# Reshaping a helical minibinder against MntR

The starting design was a 68-residue minibinder whose two helices lay against MntR, a bacterial transcriptional regulator. Every structure and binding outcome here was computed by a model, and none was measured in an experiment.

Target sequence: MTRPPAAHRPDEGVDAEIHAEAHHKTREARRTELVEDYVELIAELIDRDGEARQVEIARRLGVAQPTVAKMLKRLSEDGLVHQRPYRGIFLTEAGHRLAEACHSRHEIVEAFLRAIGVSDAVARHDAEGIEHHVSQETLDAFARHVAAQVN

Starting design: SEFAKKIIDLLTKHNRRYFRSEMKNAENWLKAAEADGDEKEVEQVRKRIERIKERQAEVAAALRALRQ

In silico complex, binder last:
């Protein structure tokens, strides 16, 4: 949305646009993290249980079922999942690619944490919390460090 | 070299996991569509399963070539 500059207070209009853009980027990053968490969990439940159900997603994420239902509808609209009423939730090809990319990122962070001496249980837990905040440059550095340990 | 062999082994394990997970997802989707009698979706998912098998075979062949 473009605004003409104010004749006598141009900085106020620019500051508002900068703040709005920063707020929008923060919400988009947080939405991306939630999408990733959901597709990863769906993949895990299918692998572990043979099915992914809304009730179990809600339990695992600690959120109310209506919250899960709203997100699943968004994921379906984004082409990441497919739902059948009373049968469960399934990943599309795009949803599966995203879930596996997220899994690979988790594995790299966890392996790095173990390589620097963090225990298995703590490394697994901390990798889940860190992975969404790690840039590709950092992931590459982690992977190189882990590879160097075996040489 | 031993490093190259280790990298190929890691790629093989990751690839096996990738397609195993994709196949399990598609097979459960197929069962759900069959249970509801949704013949159109059943055919769509069967085609996806065949594409998964084809892609898995292609990657397996590529990994085999790298070992040689």

The binder's first helix made most of the contacts. It began beside target V150, crossed the helix bearing H96, E100 and H103, and reached the strands around F90. There, at the binder's turn, its acidic D36, D38 and E41 met the target's arginine patch, R84 and R87. Each new design was compared with the best so far, called the parent sequence.

## The middle of the interface

The first design carried H14Q/R17Y/R48W. Binder H14 had no steady partner, R17 formed a salt bridge with target E100 and a hydrogen bond with H103, and binder R48 hydrogen-bonded to the backbone of target L91. The predicted effect was negative. The binder shifted, with Q14 reaching target H103, Y17 resting on target D47, and W48 covering target T92, E93 and H96. Binder Y18 left target H96, so the new contacts may not have repaid those lost.

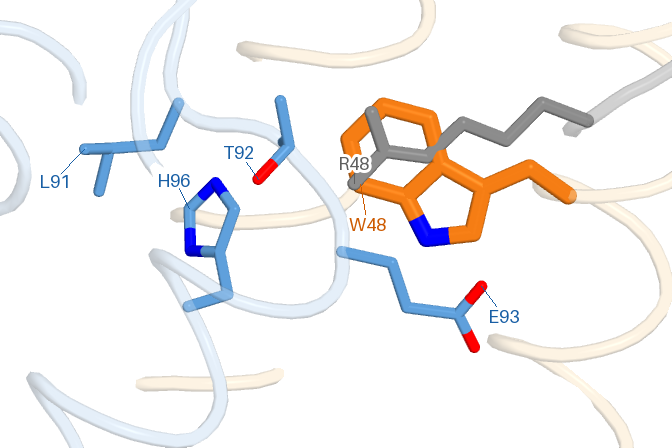
R48W near target L91, T92, E93 and H96, with the old side chain in gray, the new one in orange and target residues in blue. Dashes in these pictures mark polar contacts in a single prediction; the text counts only contacts that most of the models share.

In E22V/K24N, the glutamate being replaced lay on target H96 near the like-charged E93, and the lysine lay on target D47, bonding to its backbone. Predicted affinity was far lower. Binder V22 still touched target H96, while N24 bonded to the backbone of target I46. Binder R17 and Y18 each lost a hydrogen bond, suggesting that the helix sat less well.

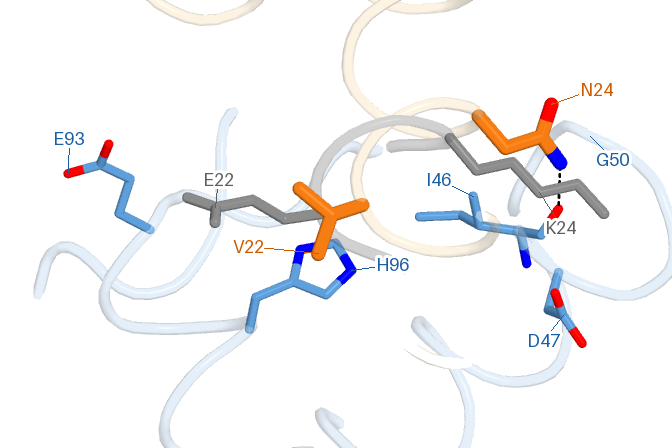
E22V and K24N beside target I46, D47, G50, E93 and H96.

K6G/Y18K/E22A replaced a lysine touching target V150, a tyrosine spanning target H96, R97 and E100, and that same glutamate. This design ranked far lower. Binder G6 had no steady contact, K18 reached only target E100, and A22 met target H96 with a backbone hydrogen bond. Lost packing may explain the result, though no single change could be blamed.

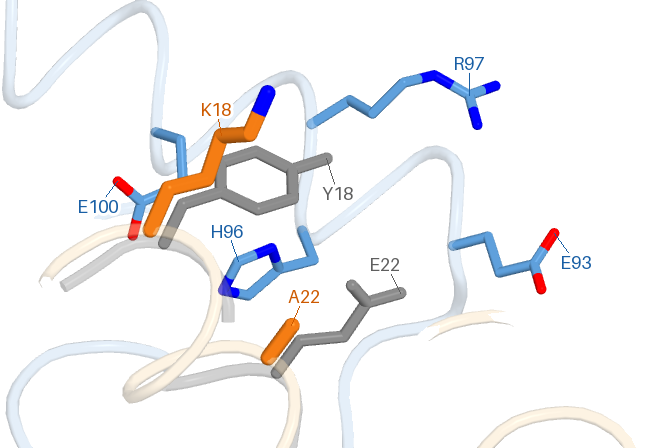
Y18K and E22A facing target E93, H96, R97 and E100.

## The target's strands and neighbouring helices

Next came N25D/E41G/R55F. Binder N25 nestled against target I46 and L91, bonding to the latter's backbone. Binder E41 engaged target H82 and R84, and R55 grazed target E93. The changes were predicted to be very harmful, and the binder could not be placed reliably. Plausibly, aspartate could not donate the hydrogen bond that asparagine had, and glycine gave up a salt bridge while loosening the helix.

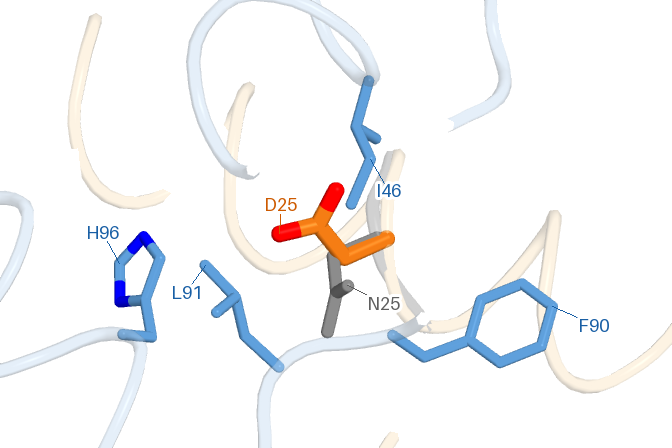
N25D, laid onto the parent's pose, among target I46, F90, L91 and H96.

F3K/W29N/R48T altered a phenylalanine brushing target A147, a tryptophan resting on target H82 and F90, and the arginine beside target L91 and T92. The predicted effect was strongly negative. With the binding position uncertain, no new contacts could be trusted, but removing the broad aromatic surface over the strands was one likely cost.

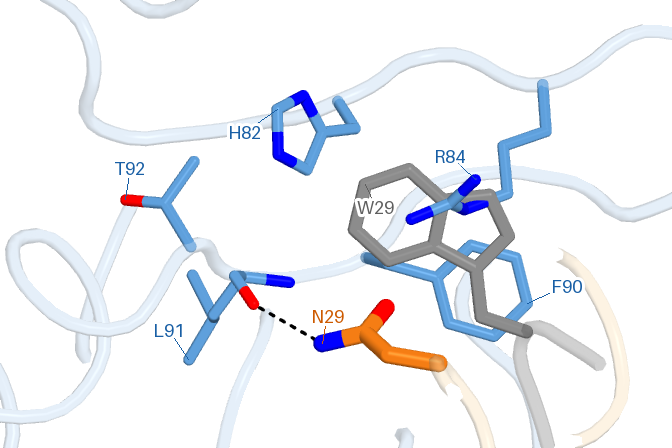
W29N with target H82, R84, F90, L91 and T92.

H14Q/R17Y/Y18N changed the unpartnered histidine, the arginine between target E100 and H103, and the tyrosine across target H96, R97 and E100. It ranked higher and became the parent sequence. Binder Q14 hydrogen-bonded to target S104, Y17 lay on target H103, and N18 touched target E100. Binder E22 also gained a salt bridge to target R97. Since H14Q/R17Y had ranked lower alongside R48W, the smaller residue at 18 may have let that pair settle, although keeping R48 could also have mattered.

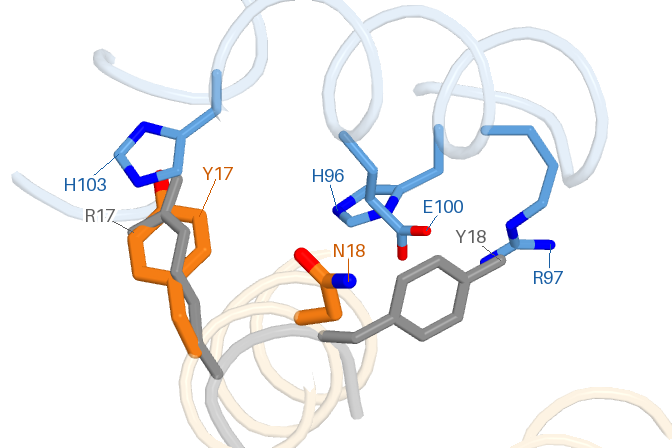
R17Y and Y18N along target H96, R97, E100 and H103.

K24I/N28D/R51V followed. Binder K24 had bonded to the backbone of target D47, N28 had touched target G50, and R51 had paired with target E93. Predicted affinity was much lower, and no dependable arrangement emerged. Removing two positive charges and adding a negative one probably suited these acidic surroundings poorly.

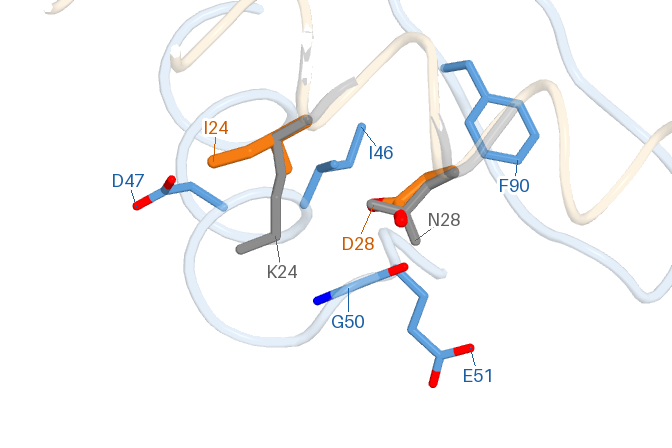
K24I and N28D, laid onto the parent's pose, near target I46, D47, G50, E51 and F90.

Y17R/E22A exchanged the ring on target H103 and the glutamate contacting target H96 and R97. The pair was predicted to be very harmful. Binder R17 hydrogen-bonded to target H103 and A22 kept the backbone bond to target H96, but the bridge to target R97 was gone, as was one between binder R20 and target D47. Losing these together with the ring may have accounted for the drop.

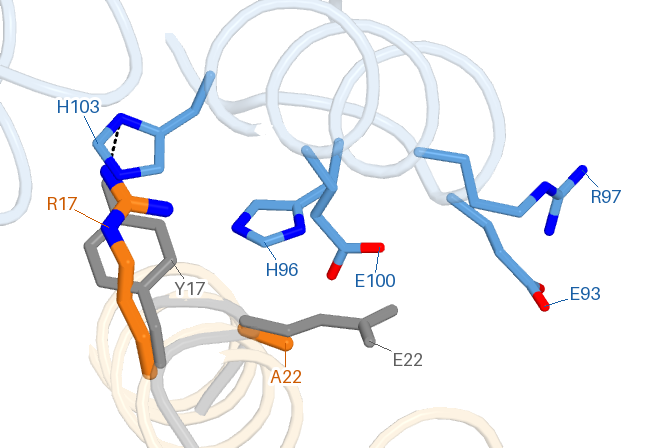
Y17R and E22A beside target E93, H96, R97, E100 and H103.

## The two ends of the first helix

In K6L/I7T/A33G, the original lysine skimmed target A147 and V150, the isoleucine sat on A147, and the alanine only grazed target R84. The design ranked far below its parent. Binder L6 reached target V150, but T7 held no steady contact, G33 stayed marginal, and D38 stopped packing against target R84. A polar residue at 7 and a flexible glycine at 33 were both plausible liabilities.

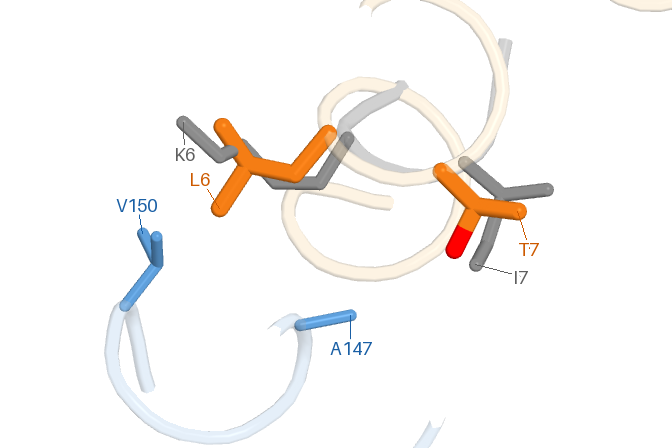
K6L and I7T opposite target A147 and V150.

F3L/L10M involved a phenylalanine now lying on target A147 and A148 and a leucine without a steady partner. Predicted affinity was higher, and both changes entered the parent sequence. Binder L3 and M10 each touched target A147, while I7 lost that contact. Flexible methionine and the smaller leucine may together have fitted this helical surface better.

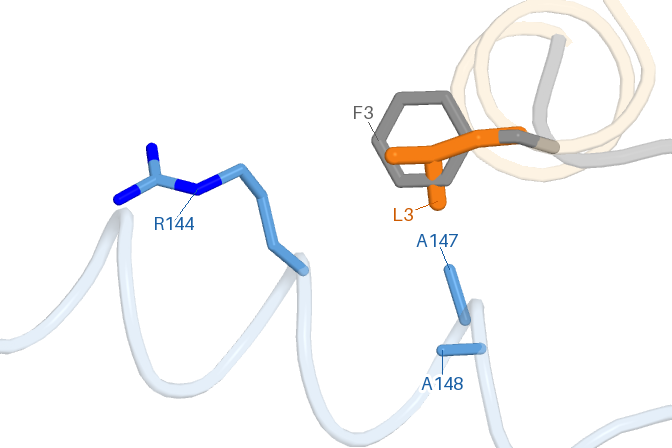
F3L near target R144, A147 and A148.

K6R/D36E lengthened two side chains without altering charge. The lysine had rested on target A147 and V150, and the aspartate had bridged target R84 and R87. The predicted effect was negative. Both replacements kept those contacts, and binder R6 added a bond to the backbone of target Q149. However, binder D38 and E41 no longer packed against target R84, so the longer glutamate may have disturbed the acidic cluster.

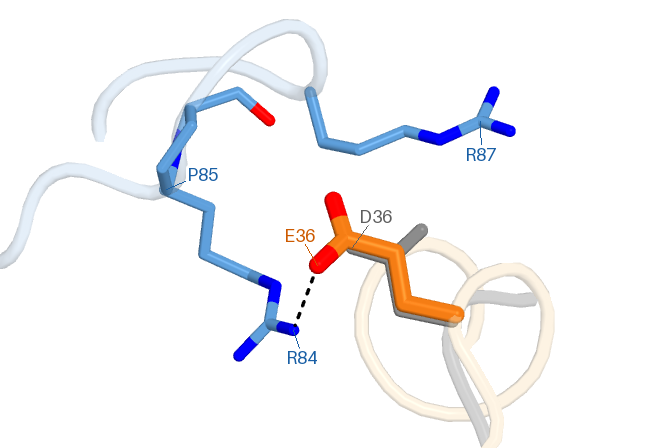
D36E beside target R84, P85 and R87.

## The second helix and the edges of the interface

E2R/E22A/R48W replaced a glutamate with no steady contact, the glutamate by target H96, R97 and E100, and the arginine along target L91, T92 and E93. The combination was predicted to be harmless but no real help, so the parent stayed. Binder R2 remained free, A22 kept its hold on target H96, and W48 covered target T92, E93 and H96. New packing perhaps balanced the lost polar bonds.

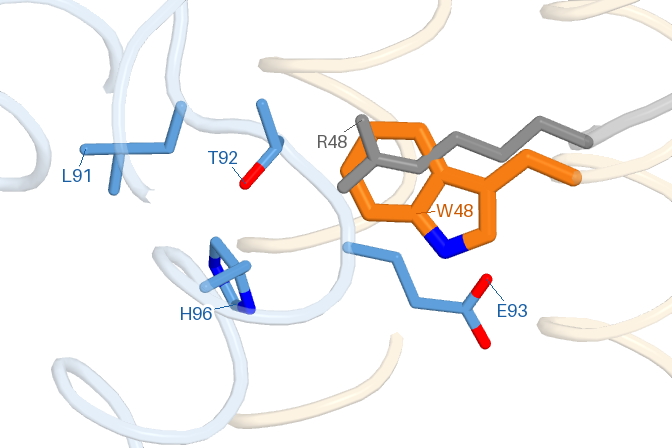
R48W against target L91, T92, E93 and H96.

E2R/K6G/R48W repeated two of those changes and removed the lysine lying on target A147 and V150. Predicted affinity was essentially unchanged, and the design was set aside. Binder R2 and G6 only brushed the target, W48 lay on target T92 and E93, and L3 gained target R144. Gains and losses again seemed to cancel.

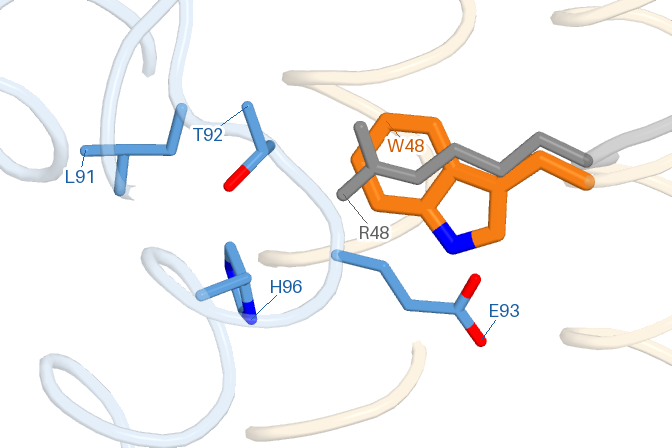
R48W with target L91, T92, E93 and H96 around it.

E2R/K6G/E22A combined changes to the free glutamate, the lysine on target A147 and V150, and the glutamate by target H96, R97 and E100. The predicted effect was positive, making this the parent sequence. Binder R2 and G6 made only glancing contacts, and A22 retained the backbone bond to target H96. Meanwhile, binder L3 gained packing against target R144, and Q14 against target S104. Smaller side chains and less repulsion from target E100 may have let the helix settle. Each change had also appeared in designs that brought no gain, so the benefit seemed to depend on the combination.

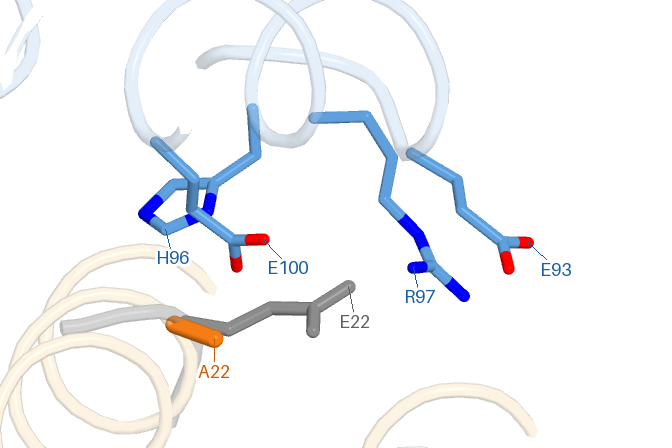
E22A facing target E93, H96, R97 and E100.

With I7L/R48W, the outgoing residues touched target A147 and E93, respectively. The design ranked about level with the parent and was not kept. Binder L7 preserved the contact with target A147, and W48 spread over target T92, E93 and H96. Binder R55 gained a salt bridge to target E100 while N28 left target G50, apparently an even trade overall.

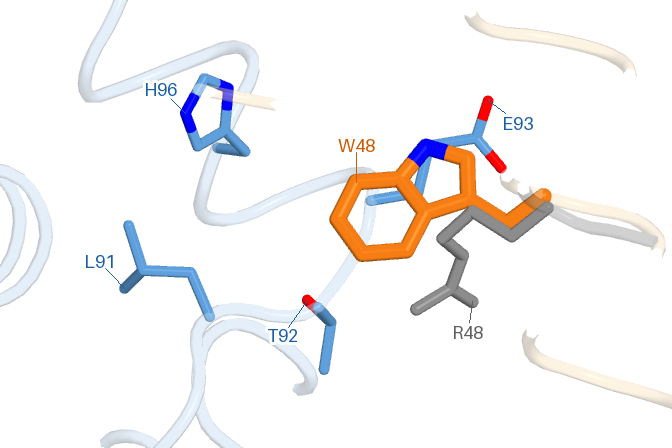
R48W next to target L91, T92, E93 and H96.

A33L/E41D enlarged an alanine at the fringe of target R84 and shortened the glutamate holding target H82 and R84. This was predicted to be harmful. Binder L33 gained no firm contact, and D41 kept the salt bridge but lost target H82. Binder D36 also lost its packing against both target arginines. Aspartate probably supplied the charge without the necessary reach, though its effect was not isolated.

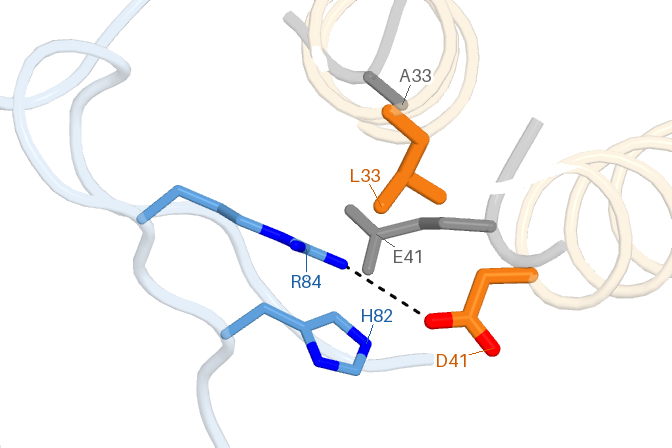
A33L and E41D near target H82 and R84.

## The interface as a whole

The best design came from the E2R/K6G/E22A step and also carried H14Q/R17Y/Y18N and F3L/L10M. It ranked far higher than the start, with a confidently predicted interface.

Final design: SRLAKGIIDMLTKQNRYNFRSAMKNAENWLKAAEADGDEKEVEQVRKRIERIKERQAEVAAALRALRQ

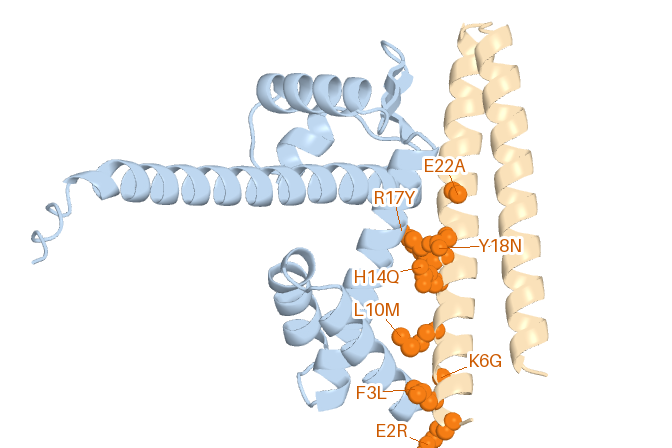
The final complex, with the target in pale blue, the binder in pale orange and side chains that differ from the start as orange spheres.

Because changes always came in groups, preferences at single positions remained inferences. The predictions favored nonpolar binder residues at 3, 7 and 10 around target A147. Further along, they favored the combination of binder Q14 bonding to target S104, Y17 on target H103 and a compact N18 by target E100. Small residues at binder positions 6 and 22 were part of a gain only in one combination, and no design with tryptophan at 48 ranked higher.

The remaining anchors came from the starting design: binder N25 bonding to the backbone of target L91, aromatic W29 over target H82 and F90, and positive K24 and R51 near target D47 and E93. Designs that replaced these ranked far lower. At the turn, the predictions favored keeping binder D36, D38 and E41 against the target's arginine patch, and avoiding even a swap between aspartate and glutamate at 36 or 41, where length appeared to matter as well as charge.